# Substitutions in a minibinder against an Achromobacter DUF982 protein

The target was a DUF982 domain-containing protein from Achromobacter.

Target sequence: MRSIPHADAIAFRGQLASFEFPSTARDARQAARTWFEAAPDMSPAQYRDQLFIEHCKGKADSPLERRIRRDAFKQAFALAMGHIVVEEARLHALPA

Starting binder: DDDDDDDDLEERFIEAIRDEFLEDIKALRKIIKRLRKNPKDRKNDKFRDRFLDAAFNLVEAIEDEFADDPDDEDLKDEALFLRDELEELRAER

The predicted pose of the binder on its target:
Amino acid sequence: MRSIPHADAIAFRGQLASFEFPSTARDARQAARTWFEAAPDMSPAQYRDQLFIEHCKGKADSPLERRIRRDAFKQAFALAMGHIVVEEARLHALPA
Amino acid sequence: DDDDDDDDLEERFIEAIRDEFLEDIKALRKIIKRLRKNPKDRKNDKFRDRFLDAAFNLVEAIEDEFADDPDDEDLKDEALFLRDELEELRAER
Repeated sequence: MRSIPHADAIAFRGQLASFEFPSTARDARQAARTWFEAAPDMSPAQYRDQLFIEHCKGKADSPLERRIRRDAFKQAFALAMGHIVVEEARLHALPA
Repeated sequence: DDDDDDDDLEERFIEAIRDEFLEDIKALRKIIKRLRKNPKDRKNDKFRDRFLDAAFNLVEAIEDEFADDPDDEDLKDEALFLRDELEELRAER
């Protein structure tokens, strides 16, 4: 019934890759927090992509590993940004 | 046997991720509704710009991550509602 190999599903899904690449997810979460706090003159996506390049320096990834790591980085960044913006909006937008 | 276990774990992870995105969207929509009811609560212009950029990034990520998944139509609909509400908030001054 299920035709998709579990290894392929794990390798191509950012959610699962974040579980397998914890340092990548951690760096992505830190990048999201830094963007929000420092407010650089670039979009979150531009910053994310620059920080992914820095994150990958020195890593000997295969093309498949690099794609999975990129997906993990993008997903972890987005999840962190959502959490951060909700938390910060509650602190700034709500009266006492 | 192994395939069944892996499929359950994979499905649970995917559902958890979708639930996290959906929870954030719903929280943001509630916050936006409050901001629109109480315009004086939006006095932090620097925060407003960061909030908008960050919230739009979340919407774009959802659209990219789930673009072709028919099972995520509700999440994509919520993201479209959020996008419209963010556009309206950005236009308000």

All structures and binding effects described here are computed predictions, not experimental findings.

Round 1. The starting binder, the first baseline, received F13L, F47N and D53E. F13 had rested on target L16 and F19, F47 on target F36, E88, A89 and H92, and D53 on target W35 and P44. This variant was predicted to be the weaker binder. E53 kept its partners, but L13 only grazed L16 and N47 made no lasting contact. Replacing the ring at 47 with a small polar group probably cost hydrophobic burial.

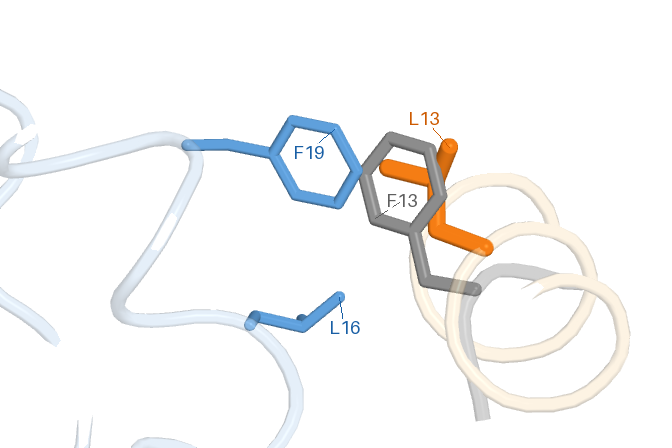
F13L beside target L16 and F19, with the old side chain gray, the new one orange and target residues blue. Only one of the repeated predictions is pictured each time, with dashes for its possible hydrogen bonds; the text follows the consensus of the predictions, so the two can differ.

Round 2. E10D, E20Q and R50L came next. E10 had contacted target L16, E20 had brushed target L79, and R50 had lain against target F36 and A39, hydrogen-bonding to the F36 backbone. The model estimated that binding was greatly diminished. No reliable pose emerged, so the cause was uncertain, although a leucine side chain cannot donate that hydrogen bond.

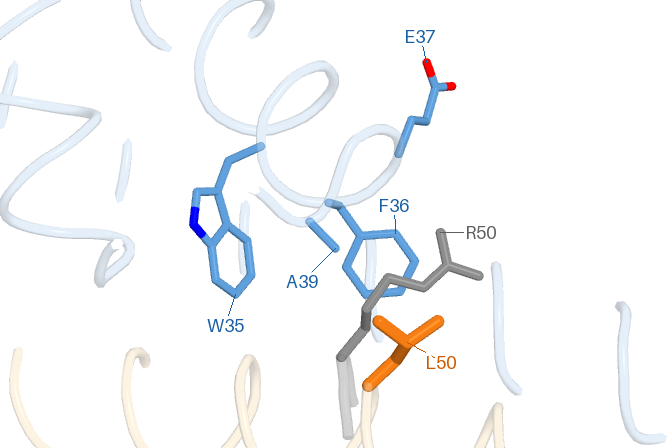
R50L with target W35, F36, E37 and A39.

Round 3. D4N and D6P altered residues with no stable target contact, while F47L replaced the ring lying against target F36, E88, A89 and H92. With these installed, the binder was expected to be inferior. The pose moved, and L47 retained only F36 and H92. Leucine may be too small to span this patch, though the other substitutions could have contributed.

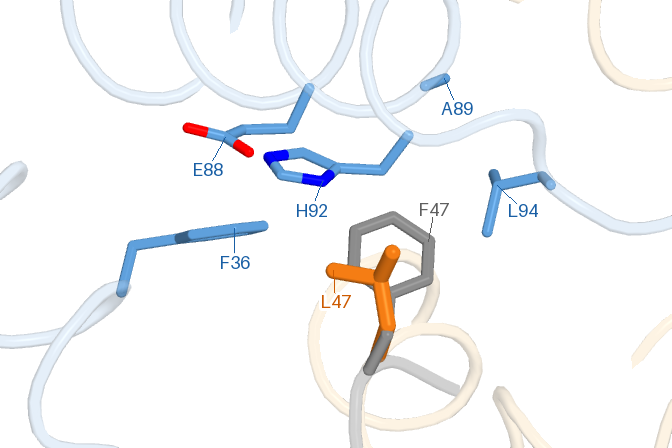
F47L with target F36, E88, A89, H92 and L94.

Round 4. K43R and N57I both fell in the second helix, where K43 had no firm partner and N57 touched target P44. Predicted binding improved, and this variant became the baseline. R43 just reached target H92, while I57 nestled among target P44, A45, F77 and A78. That nonpolar pocket plausibly suited isoleucine better than an amide, although N57I was not tested alone.

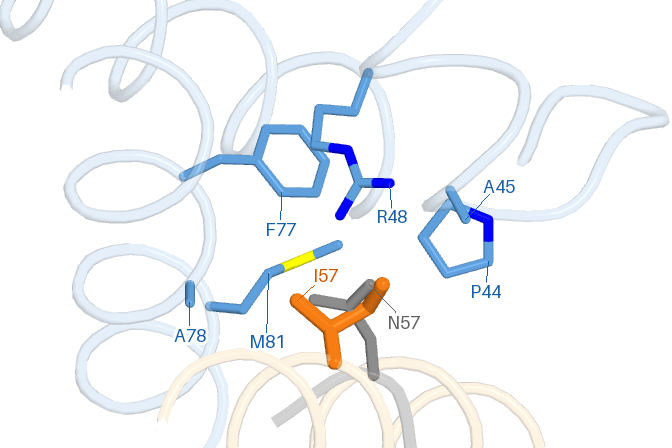
N57I with target P44, A45, R48, F77, A78 and M81.

Round 5. D53E and D64E lengthened an aspartate beside target W35 and P44 and another salt-bridged to target K74. The variant was predicted to be neither stronger nor weaker than the baseline. Both glutamates kept those interactions, suggesting room for an extra methylene at each site.

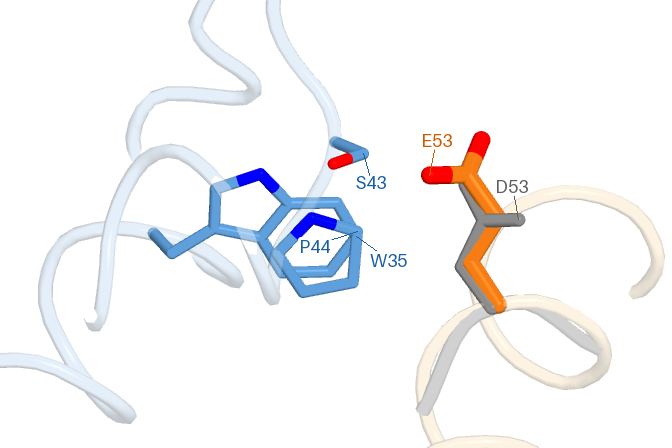
D53E with target W35, S43 and P44.

Round 6. The substitutions were F13K, D24K and N38H. In the baseline, F13 touched target L16, S18 and F19, D24 touched target G82, and loop residue N38 touched target P95. The model estimated that binding was boosted, and this became the new baseline. K13 still lay along L16 and F19, K24 reached G82 and H83, and H38 grazed target A96. Binder E11 also gained a salt bridge to target R13. Lysine's long hydrocarbon stem may supply packing while its charge stays solvated, but no single substitution could be credited.

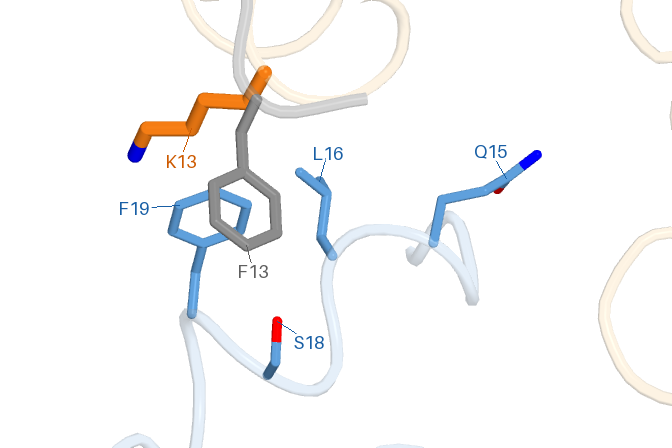
F13K with target Q15, L16, S18 and F19.

Round 7. R18E reversed a positive charge near target R13, and A54G removed a methyl group seated against target M81 and V85. The resulting binder was expected to be inferior. E18 only skimmed target R13 and Q15, and G54 largely lost hold of M81 and V85. Glycine's poorer packing and low helix propensity probably outweighed any relief of repulsion.

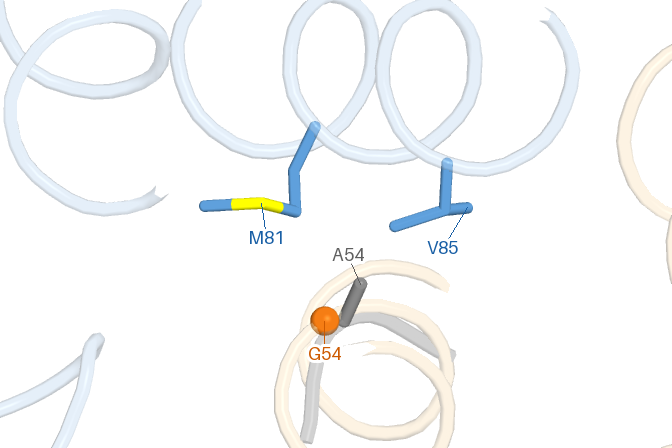
A54G with target M81 and V85.

Round 8. E23D and D53E accompanied E65F. E23 had no regular partner, D53 touched target W35 and P44, and E65 lay against target D71 and Q75 while salt-bridging to target K74. Predicted binding was essentially unchanged. D23 stayed free and E53 kept its neighbors, while F65 met target Q15 through packing and a backbone hydrogen bond. Losing the salt bridge may have been offset by escaping the like charge of D71.

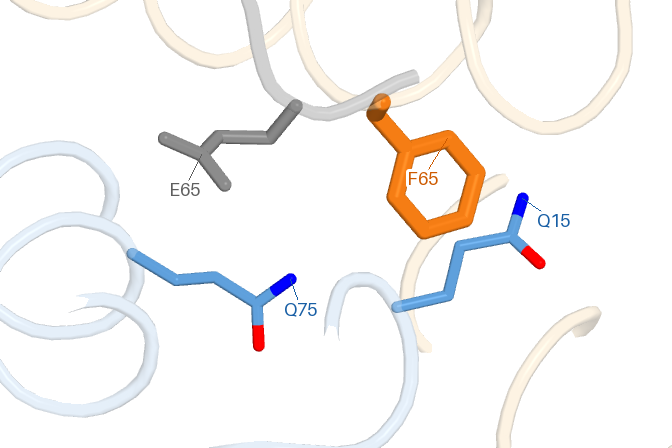
E65F with target Q15 and Q75, the old binder laid onto the new pose.

Round 9. R50K and D53A changed the residue hydrogen-bonded to the target F36 backbone and the one beside target W35 and P44. This variant was predicted to bind about as well as the baseline. K50 preserved the bond and A53 kept both contacts. Position 50 appeared to accept either long donor, and position 53 seemed not to need its charge.

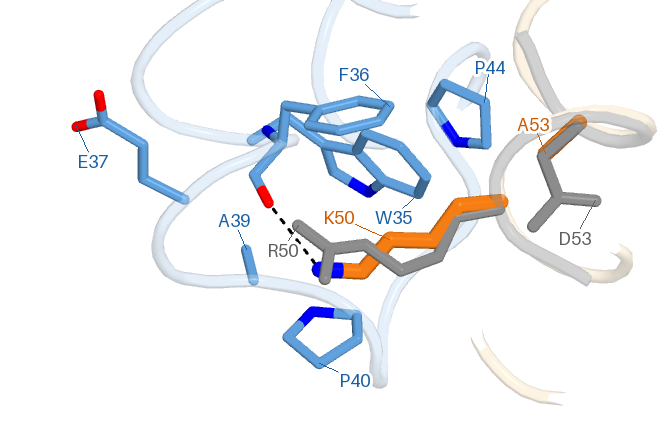
R50K and D53A with target W35, F36, E37, A39, P40 and P44.

Round 10. E10Q and E20K altered glutamates resting on target L16 and L79, respectively. The model estimated no real change in binding. Both new residues kept those contacts, which probably depended more on side-chain length than on charge.

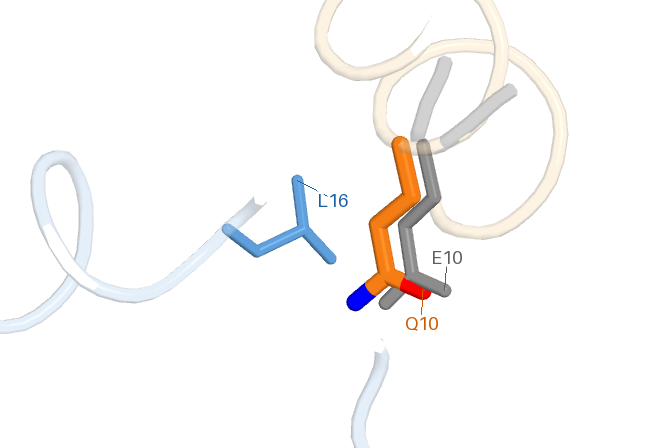
E10Q with target L16.

Round 11. E11Y, A27G and L28M were combined. E11 had been salt-bridged to target R13, A27 had grazed target V86, and L28 had loosely touched target G82, V85 and V86. With these installed, the binder was expected to be equivalent. Y11 lost the bridge, G27 stayed marginal, and M28 settled against V85. Either the bridge mattered little or methionine's packing compensated.

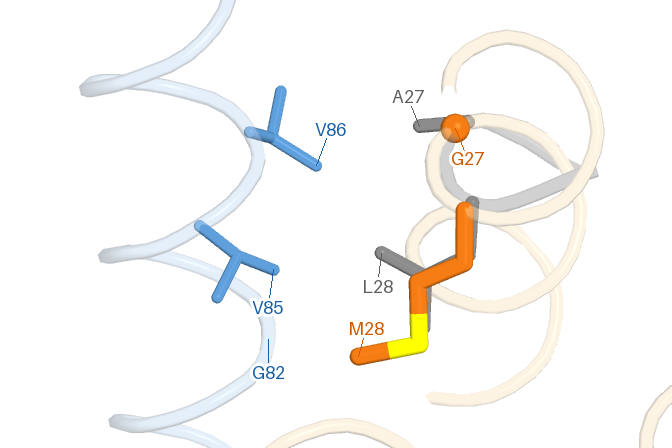
L28M and A27G with target G82, V85 and V86.

Round 12. L28R and N44H replaced a leucine loosely facing target G82, V85 and V86 and an asparagine brushing target L94 and P95. Predicted binding weakened sharply. R28 hydrogen-bonded to the target M81 backbone and H44 met target H92, but binder L58 lost target A78 and L79. A bulky, charged group in this nonpolar stretch likely disturbed the neighboring packing, though N44H could have shared the blame.

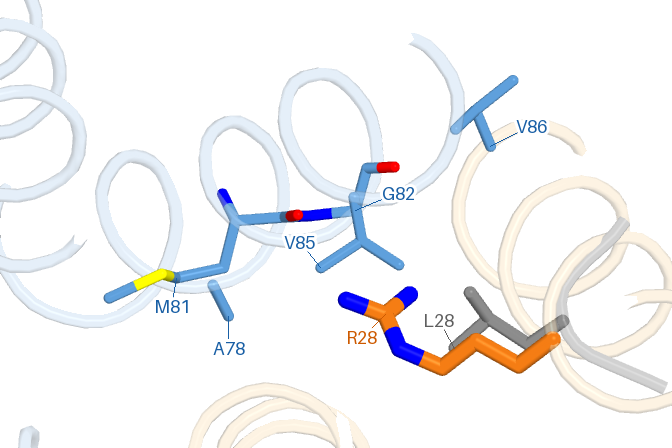
L28R with target A78, M81, G82, V85 and V86.

Round 13. A27E, L35E and F66Y followed. A27 had been in slight contact with target V86, L35 by now had no consistent partner, and F66 lay against target Q15. The variant was predicted to be the weaker binder. E27 pressed against V86, E35 stayed free and Y66 kept Q15, but the pose shifted and binder L58 lost target A78. A carboxylate beside valine may have been unfavorable, but the contacts gave no clear explanation.

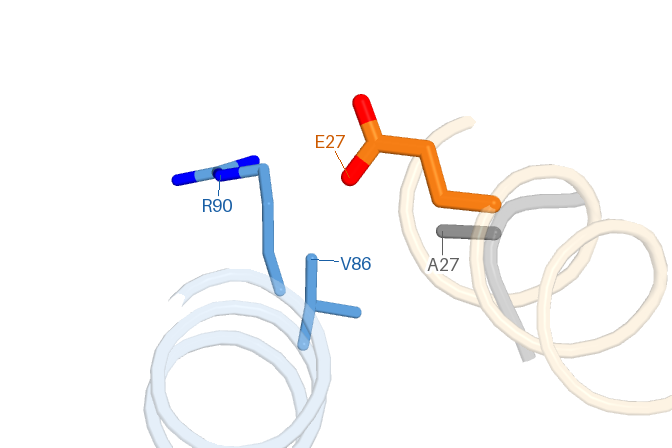
A27E with target V86 and R90.

Round 14. F51Y added a hydroxyl to a ring resting on target V85, and D71E lengthened a binder loop residue with no settled contact. The model estimated that binding was diminished. Y51 kept V85, reached target F36 and hydrogen-bonded to target E88, but binder F47 lost E88 and A89. The new bond may have come at the price of crowding the neighboring ring.

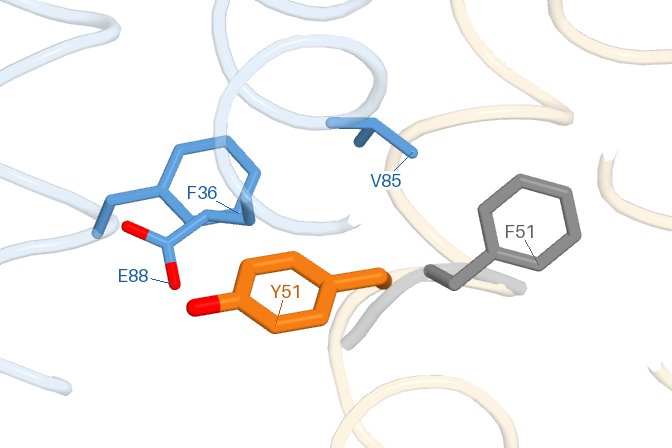
F51Y with target F36, V85 and E88.

Round 15. R34K and E65V changed an arginine lying against target L94 and the glutamate beside target D71, K74 and Q75. The binder was expected to be equivalent to the baseline. K34 kept L94, while V65 touched target G14 instead. As in round 8, the salt bridge from position 65 appeared dispensable.

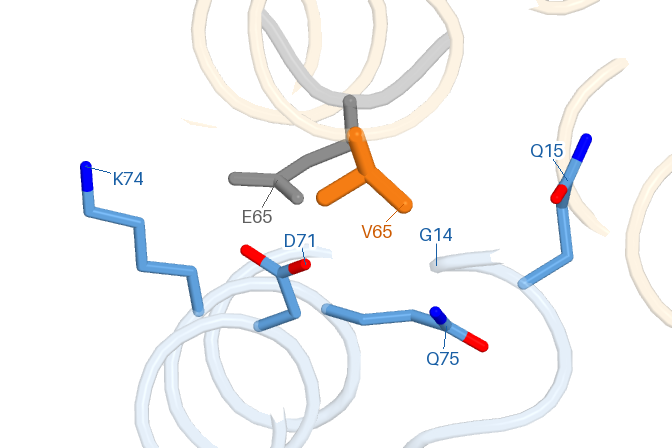
E65V with target G14, Q15, D71, K74 and Q75.

Round 16. I17A and E20D shortened side chains that touched target F19 and L79, respectively. Predicted binding weakened relative to the baseline. A17 contacted target Q15 instead of F19, and D20 scarcely reached L79. Both probably covered less hydrophobic surface, though their effects could not be separated.

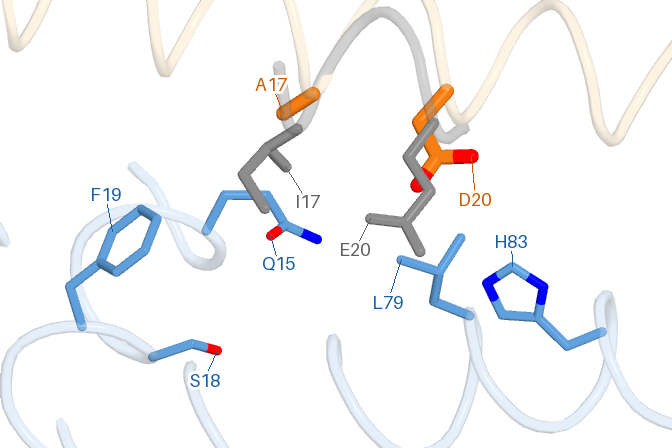
I17A and E20D with target Q15, S18, F19, L79 and H83.

The best design was the round 6 baseline, carrying F13K, D24K, N38H, K43R and N57I. It had a confidently modelled interface and was predicted to bind far better than the starting binder.

Final binder: DDDDDDDDLEERKIEAIRDEFLEKIKALRKIIKRLRKHPKDRRNDKFRDRFLDAAFILVEAIEDEFADDPDDEDLKDEALFLRDELEELRAER

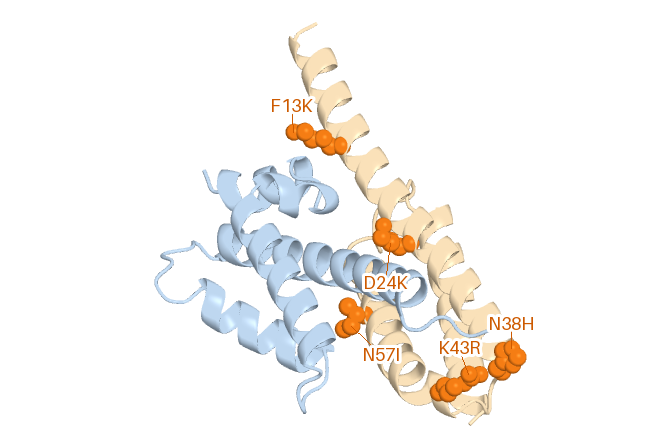
The final complex, with the target pale blue, the binder pale orange and side chains that differ from the start as orange spheres.

Because substitutions came in groups, the preferences at each position remained inferences. On the binder's second helix, the predictions favored phenylalanines at 47 and 51 against target V85, alanine at 54 against target M81 and V85, isoleucine at 57 in the pocket of target P44, A45, F77 and A78, and leucine at 58 against target A78 and L79. Position 50 suited arginine or lysine, able to hydrogen-bond to the target F36 backbone.

On the first helix, they favored side chains long enough to cover target L16, F19 and L79 from positions 10, 13, 17 and 20, with lysines at 13 and 24 and leucine or methionine at 28. Positions 53 and 65 were tolerant. The predictions argued against shrinking 17, 20, 47 or 54, removing the donor at 50, adding a hydroxyl at 51, or placing charge at 27 or 28 near target V85 and V86. Overall, they favored snug nonpolar packing over extra hydrogen bonds that unsettled it.